Researcher: The target is an SH3b domain-containing protein from Priestia: MKTITKSISVLALAAGFTFSSLSGTLPFTHEQTASAAEKINAPFSVYEVTANVLNIRSKPSTQGKILDTLRKKDQIEVVKFVNADWAAIKIIGGTGYISTSYLMKVPSTVHTAANLNLRTGPSTSNKVVTTIPKGKSVSFLAWGYSKDNKLSFDWAFVEYNGFKGYVSTSYLQLPTYR

The starting minibinder is: MKEELIKKFQEYHKAFVEGKLEEYDLEEFEKDFKEYMKDFTEEDEKKRGPEVAVLIDIRNAFKRLKKEKK

A model of the two together, with the target as the first chain:
């Protein structure tokens, strides 16, 4: 008995703000449910669709066959960005591609794995704004961008108790997806 | 070759996380973004990760601000 390979979907985070309107006739597609795009509990890769309809295509191109669609407010995990215009998502049976123009990053909740400092910038030389105790929830807002143009998974921009600032990712419980 | 652009994107990134993108010009950002991405699309795959994601997030935040002003 072993291995975990389940996706746990449906963790509806707050829709946030925008308001619903009444009845819309849905334009629908063949089997367009949320199940066509896998949703994964990975706080750094989850986006909300901002277009009324967003095509999922077989290629990262408008000439790709439309395989399915997403609707406004659907949340999806982007597996990777192919380029500035196209993102890859996981679908049943393989990979689908969506335009990046209609994606909004969704803030995610992560927990602290140790006491950590929230700082004014993404460096240990930046001033400490507050200290966050171990075991607390913080809102992950963005990766911290490194001055040296390195891959910067070392810092995250978060919100805690109304404070926004940078924390070391070494002290966050960050889920990994396999 | 790209130090000036990298510094611009560090400034855009800072403005994005601080909620100050309204102080910057979307047309100039789009021009800078296209120039930056020309060198990125044919390079090492490892450079596409968080940097590309952050730049796309910034562009989309700009576009939402523009839409709100219409």
């Amino acid at each position: 008995m072993k291995t975990i390979t389940k996706s746990i979907s449906v963790l509806a985070l707050a829709a946030g703000f925008t308001f619903s309107s009444l009845s819309g006739t849905l334009p629908f597609t063949h089997e367009q449910t949320a199940s066509a795009a896998e949703k994964i509990n990975a706080p750094f890769s989850v986006y909300e669709v901002t277009a009324n309809v967003l095509n999922i295509r077989s290629k990262p191109s408008t000439q790709g066959k439309i395989l399915d669609t997403l609707r406004k407010k659907d949340q999806i995990e982007v597996v990777k960005f192919v380029n500035a215009d196209w993102a890859a998502i996981k679908i049943i049976g393989g990979t689908g591609y969506i335009s990046t123009s209609y994606l909004m990053k969704v803030p995610s909740t992560v927990h602290t794995a140790a006491n950590l400092n929230l700082r004014t910038g993404p460096s240990t030389s930046n001033k400490v704004v507050t200290t966050i105790p171990k075991g607390k929830s913080v809102s992950f807002l963005a990766w911290g961008y490194s001055k040296d143009n390195k891959l910067s998974f070392d810092w995250a921009f978060v919100e805690y108790n109304g404070f926004k600032g940078y924390v070391s990712t070494s002290y966050l419980q960050l889920p990994t997806y396999r | 070759m790209k130090e000036e652009l990298i510094k611009k994107f560090q400034e855009y990134h800072k403005a994005f996380v601080e909620g100050k993108l309204e102080e910057y010009d979307l047309e100039e950002f789009e021009k800078d973004f296209k120039e930056y991405m020309k060198d990125f699309t044919e390079e090492d795959e490892k450079k596409r990760g968080p940097e590309v994601a952050v730049l796309i997030d910034i562009r989309n935040a700009f576009k939402r601000l523009k839409k709100e002003k219409k």

All structures and outcomes here come from computation rather than experiment.

The first step makes the binder swaps Met37Val and Arg59His. Met37 rests against target Ala84, while Arg59 hydrogen-bonds to the target's Ala84 backbone and Thr100 and forms a salt bridge with its Asp85. Would you estimate that binding strengthens, weakens or holds?

Modeller: It weakens greatly, by this estimate, so the starting design remains our template, the best so far. No reliable binding pose emerges. Histidine, shorter and mostly uncharged, probably cannot replace arginine's bonds, though either swap could contribute.

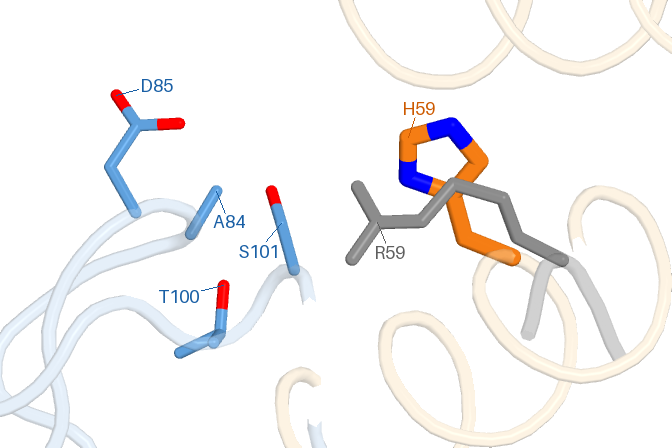
Arg59His near target Ala84, Asp85 and Thr100, with the old side chain gray, the new one orange and target residues blue. Only one of the repeated predictions is pictured each time, with dashes for its possible hydrogen bonds; a bond that most other predictions lack is treated as absent in the text.

Researcher: Phe33 contacts target Ala84, and binder loop residue Thr41 has no stable partner. Do Phe33Met and Thr41Gln raise, lower or preserve predicted binding?

Modeller: They roughly preserve it, and the template stays. Met33 only grazes Ala84 and Gln41 remains unengaged, suggesting that an aromatic ring at 33 is dispensable.

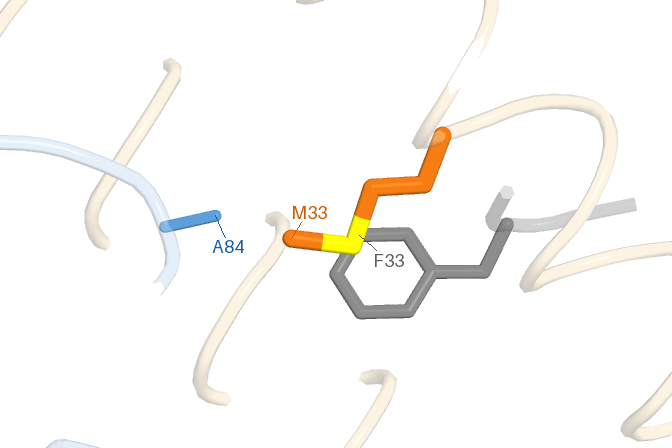
Phe33Met beside target Ala84.

Researcher: Arg59Asn alone changes the partner of target Ala84, Asp85 and Thr100. Does this variant lose predicted affinity?

Modeller: Yes, a great deal, leaving no dependable pose. Both replacements at 59 are shorter and lack arginine's firm positive charge, so reach and charge probably matter in this target loop.

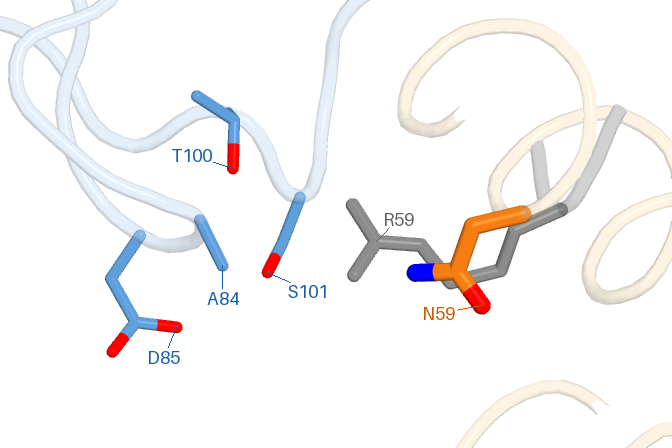
Arg59Asn near target Ala84, Asp85 and Thr100.

Researcher: Glu45 makes no lasting target contact, and Lys63 brushes target Ser101. How does Glu45Leu with Lys63Arg fare against the template?

Modeller: It fares better in the prediction and becomes the template. Leu45, in helix 3, settles against target Asn83, while Arg63 still only brushes Ser101. The added packing may explain the gain, but neither swap is isolated.

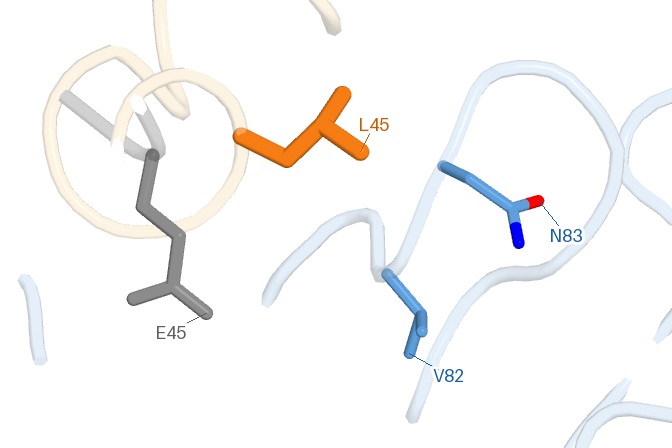
Glu45Leu beside target Val82 and Asn83.

Researcher: Lys7 has no regular target partner, while Pro50, in helix 4, touches target Ala42 and Phe153. What is your estimate for Lys7Glu with Pro50Arg?

Modeller: Binding strengthens, by this estimate, and both swaps carry forward. Glu7 stays unengaged, while Arg50 lies against target Trp143, Phe153 and Tyr177. Arginine's long chain and flat, charged tip suit aromatic rings, which may account for the pair's gain.

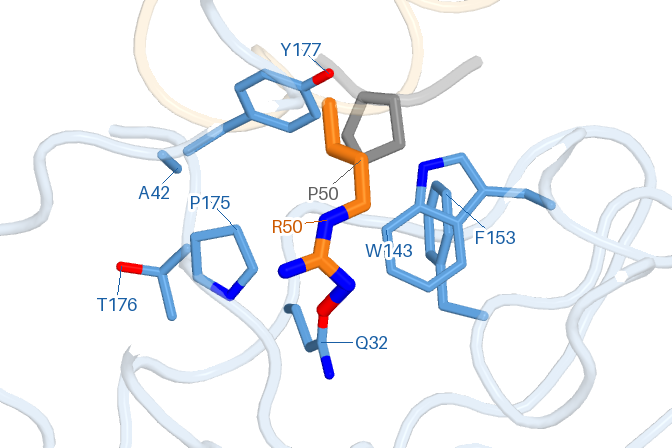
Pro50Arg among target Ala42, Trp143, Phe153 and Tyr177.

Researcher: Asn60 hydrogen-bonds to the target backbone at Thr100 and Leu103, and Arg64 leans on target Met104. Indicate what Asn60Lys with Arg64Lys does to predicted binding.

Modeller: It lowers it sharply. Lys60 bonds to the same backbone positions plus target Ser101 and presses against Leu103, but Lys64 scarcely reaches Met104 and the binder shifts. Accommodating the longer residue at 60 may displace the helix, so extra hydrogen bonds need not mean a better fit.

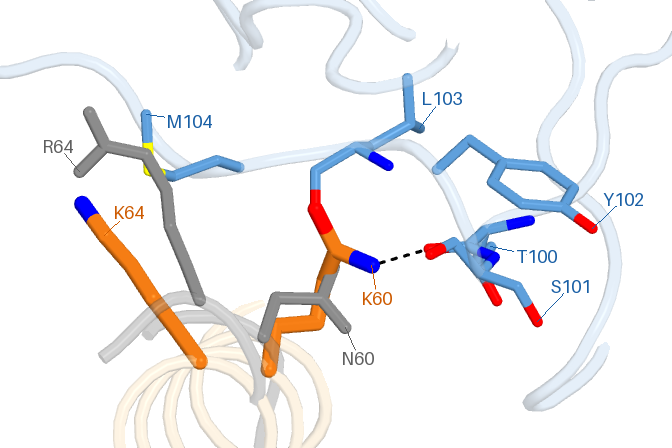
Asn60Lys and Arg64Lys near target Thr100, Ser101, Leu103 and Met104.

Researcher: Ile6 lacks a consistent target contact, and Arg50 meets the target's Trp143, Phe153 and Tyr177. Does Ile6Leu with Arg50Lys lose predicted affinity?

Modeller: Yes, it does. Lys50 keeps those partners, but the binder moves and its His13 leaves target Gly144. Lysine may fit the rings less well, though the contacts don't settle which swap is responsible.

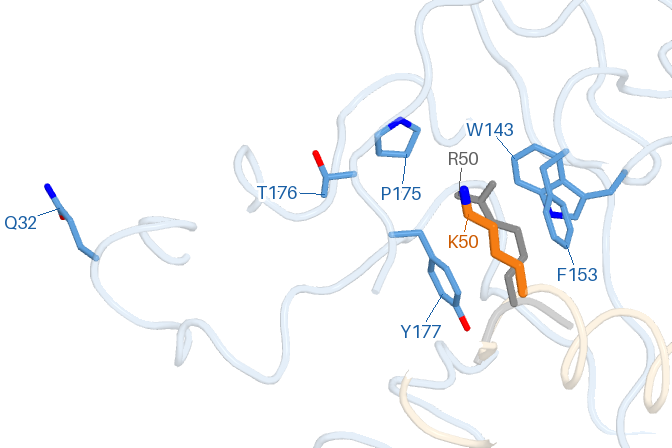
Arg50Lys among target Trp143, Phe153 and Tyr177.

Researcher: Lys14, in helix 1, touches target Tyr145, and Ala53 sits on target Phe81. How does Lys14Pro with Ala53Gly compare with the template?

Modeller: It is predicted to fare far worse. Pro14 loses Tyr145, and Gly53 merely skims target Tyr47 and Phe81. Proline and glycine both tend to destabilize helices, which probably compounds the lost packing.

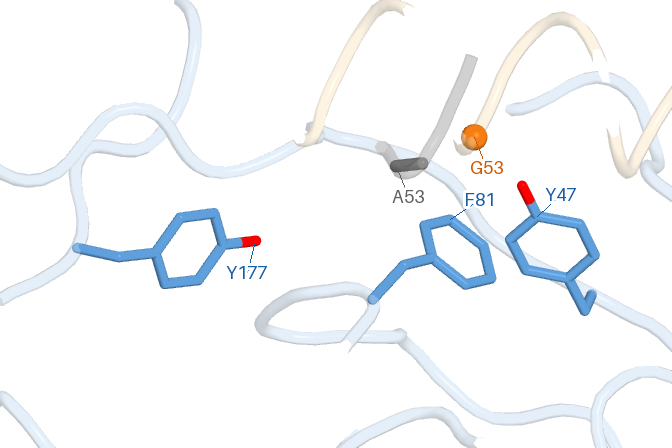
Ala53Gly near target Tyr47 and Phe81.

Researcher: Ile56 nestles among target Phe81, Ala84 and Thr100. Would you expect Ile56Pro to strengthen, weaken or preserve binding?

Modeller: It weakens it severely, by this estimate, and no convincing pose remains. Proline cannot donate a backbone hydrogen bond, so it likely distorts helix 4 at the heart of the interface.

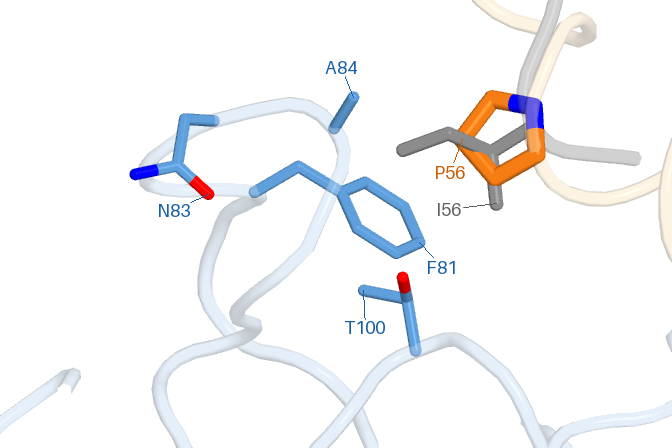
Ile56Pro, laid onto the earlier design's pose, with target Phe81, Ala84 and Thr100.

Researcher: In the current template, Val54 contacts target Trp143 and Leu151, and Arg63 hydrogen-bonds to target Ser101. Do Val54Ile and Arg63Met raise, lower or preserve computed binding?

Modeller: They lower it greatly. Ile54 touches target Trp143 and Phe153, Met63 loses Ser101, and the binder shifts, taking its His13 off Leu151. Extra bulk at 54, the missing hydrogen bond, or both could be responsible.

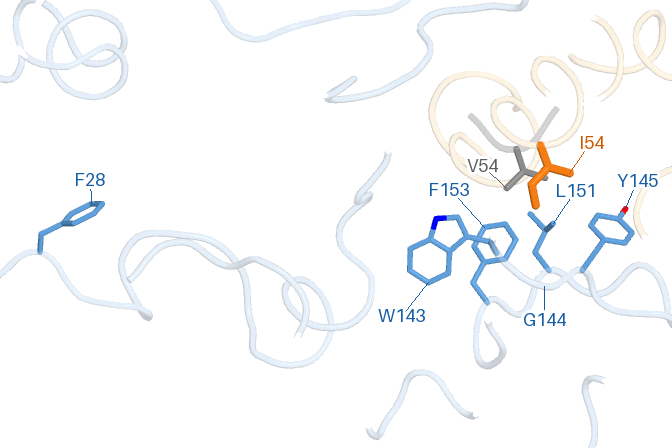
Val54Ile near target Trp143, Leu151 and Phe153.

Researcher: Phe33Leu and Arg63Lys change the partners of target Ala84 and Ser101, respectively. Is predicted affinity lost?

Modeller: Yes, heavily. Leu33 disengages and Lys63 hardly reaches Ser101. The binder repositions, gaining some contacts but losing others, including its Arg59 bond to the Ala84 backbone. Both replacements of Arg63 accompany large predicted losses, hinting that it matters, though each comes with another swap.

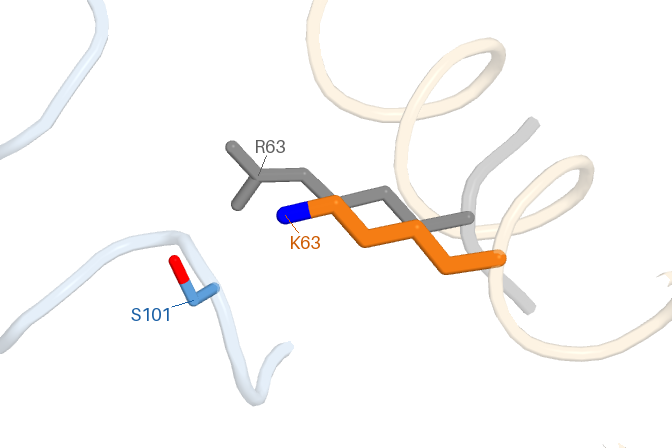
Arg63Lys beside target Ser101.

Researcher: Gly49, in helix 4, has no persistent target contact. How does Gly49Gln fare?

Modeller: Better, as modelled, making it the new template. Gln49 lies against target Lys80 and Phe81 and hydrogen-bonds to the Phe81 backbone. Binder Val52 also regains contact with Phe81, and Arg59 recovers its salt bridge to target Asp85. Glutamine seems to anchor the helix to a strand that glycine cannot reach.

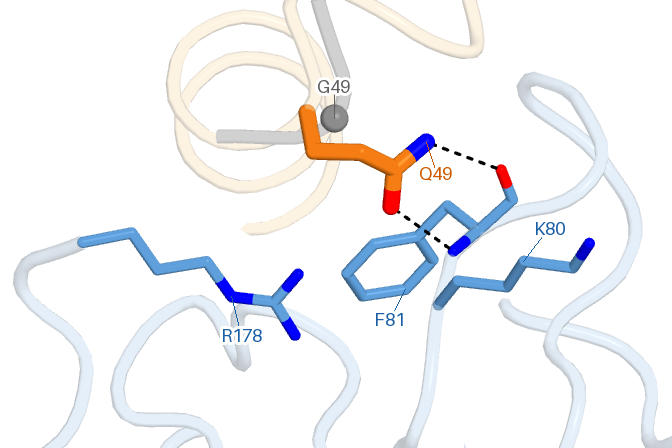
Gly49Gln beside target Lys80 and Phe81.

Researcher: Ala53 touches target Phe81, while Arg64 contacts target Met104 and bonds to the neighboring Leu103 backbone. What is your estimate for Ala53Lys with Arg64Ile?

Modeller: Binding weakens greatly, by this estimate. Lys53 keeps Phe81 and hydrogen-bonds to target Ser45, but Ile64 retains only Met104, and binder Arg59 loses its salt bridge. Lysine may crowd a snug site, and isoleucine's side chain cannot hydrogen-bond.

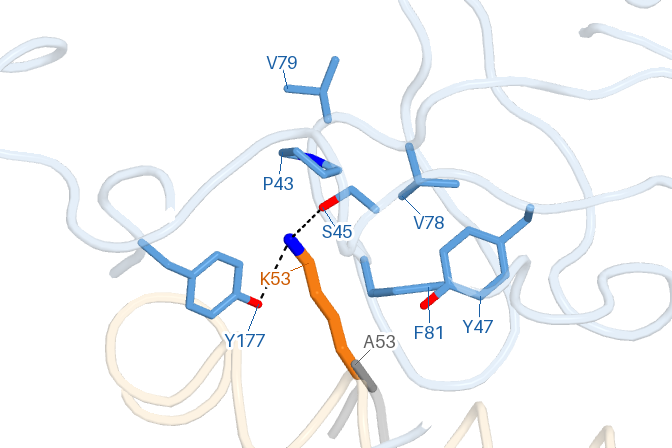
Ala53Lys near target Ser45, Tyr47 and Phe81.

Researcher: Arg50 now rests on target Trp143 and Phe153, and Ile56 on target Phe81, Ala84 and Thr100. Indicate how Arg50Ala with Ile56Phe affects predicted binding.

Modeller: It lowers it steeply. Ala50 keeps only Phe153, while Phe56 retains isoleucine's partners. The binder shifts, and despite new contacts elsewhere, its Arg59 salt bridge breaks. Lost reach at 50 and added bulk at 56 may both cost something.

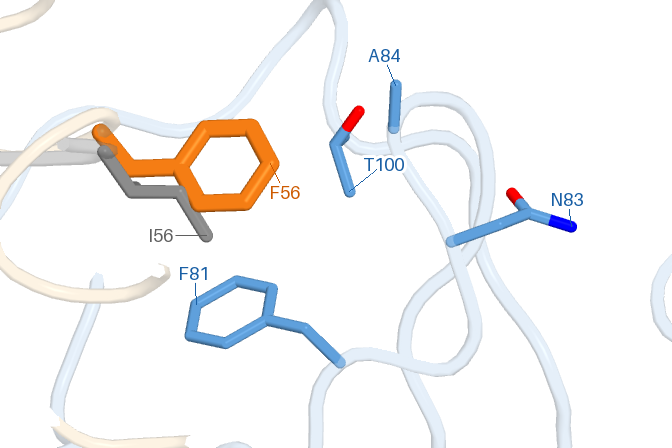
Ile56Phe, with the old binder laid onto the new pose, near target Phe81, Ala84 and Thr100.

Researcher: Leu45 lies against target Asn83. Does the Leu45Arg variant lose affinity?

Modeller: No, predicted affinity is about preserved, and the template keeps leucine. Arg45 still contacts Asn83 and adds a hydrogen bond to the target's Val82 backbone. The packing that both provide, and glutamate does not, may be what counts.

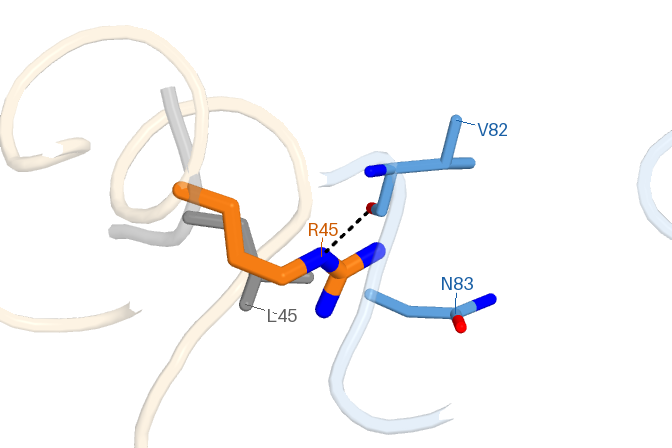
Leu45Arg beside target Val82 and Asn83.

Researcher: How does Ile56Phe fare alone, at the position touching target Phe81, Ala84 and Thr100?

Modeller: Worse, in the prediction. The ring keeps those neighbors but seems to pry the helix away: binder Arg59 loses its bonds to target Ala84 and Asp85, and binder Asn60 its bond to Thr100. The drop is larger in the step that includes Arg50Ala, suggesting that Arg50 contributes too.

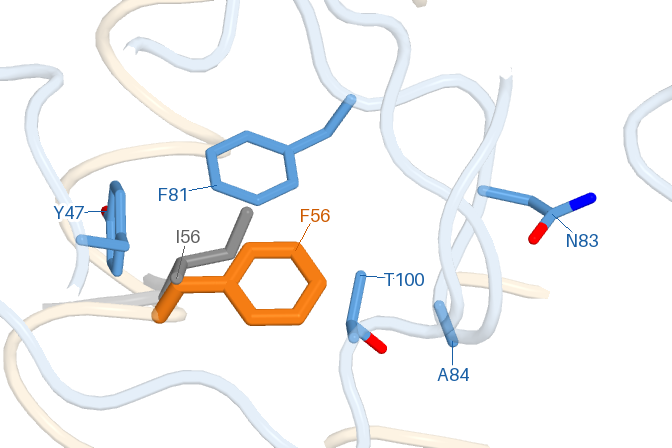
Ile56Phe near target Tyr47, Phe81, Ala84 and Thr100, with the old binder laid onto the new pose.

Researcher: Which design is best overall?

Modeller: The one carrying Lys7Glu, Glu45Leu, Gly49Gln, Pro50Arg and Lys63Arg. It is predicted to bind far better than the start, with a confidently modelled interface.

Its sequence is: MKEELIEKFQEYHKAFVEGKLEEYDLEEFEKDFKEYMKDFTEEDLKKRQREVAVLIDIRNAFRRLKKEKK

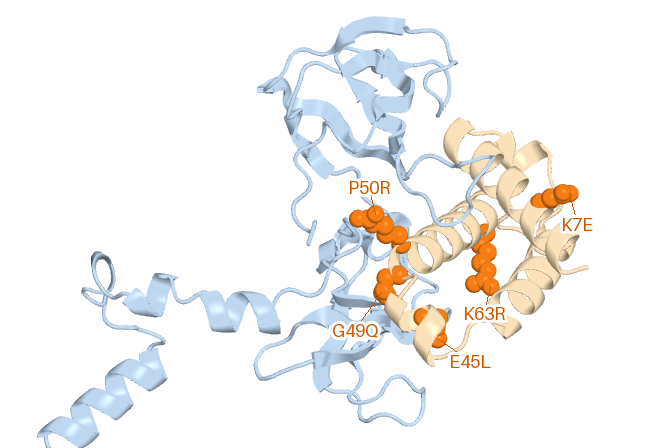
The final complex, with the target pale blue, the binder pale orange and side chains that differ from the start as orange spheres.

Researcher: What does this target want from a binder?

Modeller: The predictions favor an intact helix 4 carrying most of the interface. Single swaps give the clearest evidence: glutamine at 49 to reach the target's Phe81 backbone, isoleucine at 56 to fit beside that residue's ring, and arginine at 59 for target Ala84, Asp85 and Thr100.

Paired swaps more tentatively favor arginine at 50 against target Trp143 and Phe153, compact side chains at 53 and 54, and the hydrogen-bond donors Asn60, Arg63 and Arg64 along the target's Thr100 to Met104 stretch. Elsewhere, position 45 accepts leucine or arginine against target Asn83, while binder His13, Lys14 and Val17 cover the target's aromatic Trp143, Tyr145, Phe157 and Tyr166.

The predictions argue against proline in the contacting helices, shorter residues at 59, and bulk that displaces helix 4, even when it brings new contacts.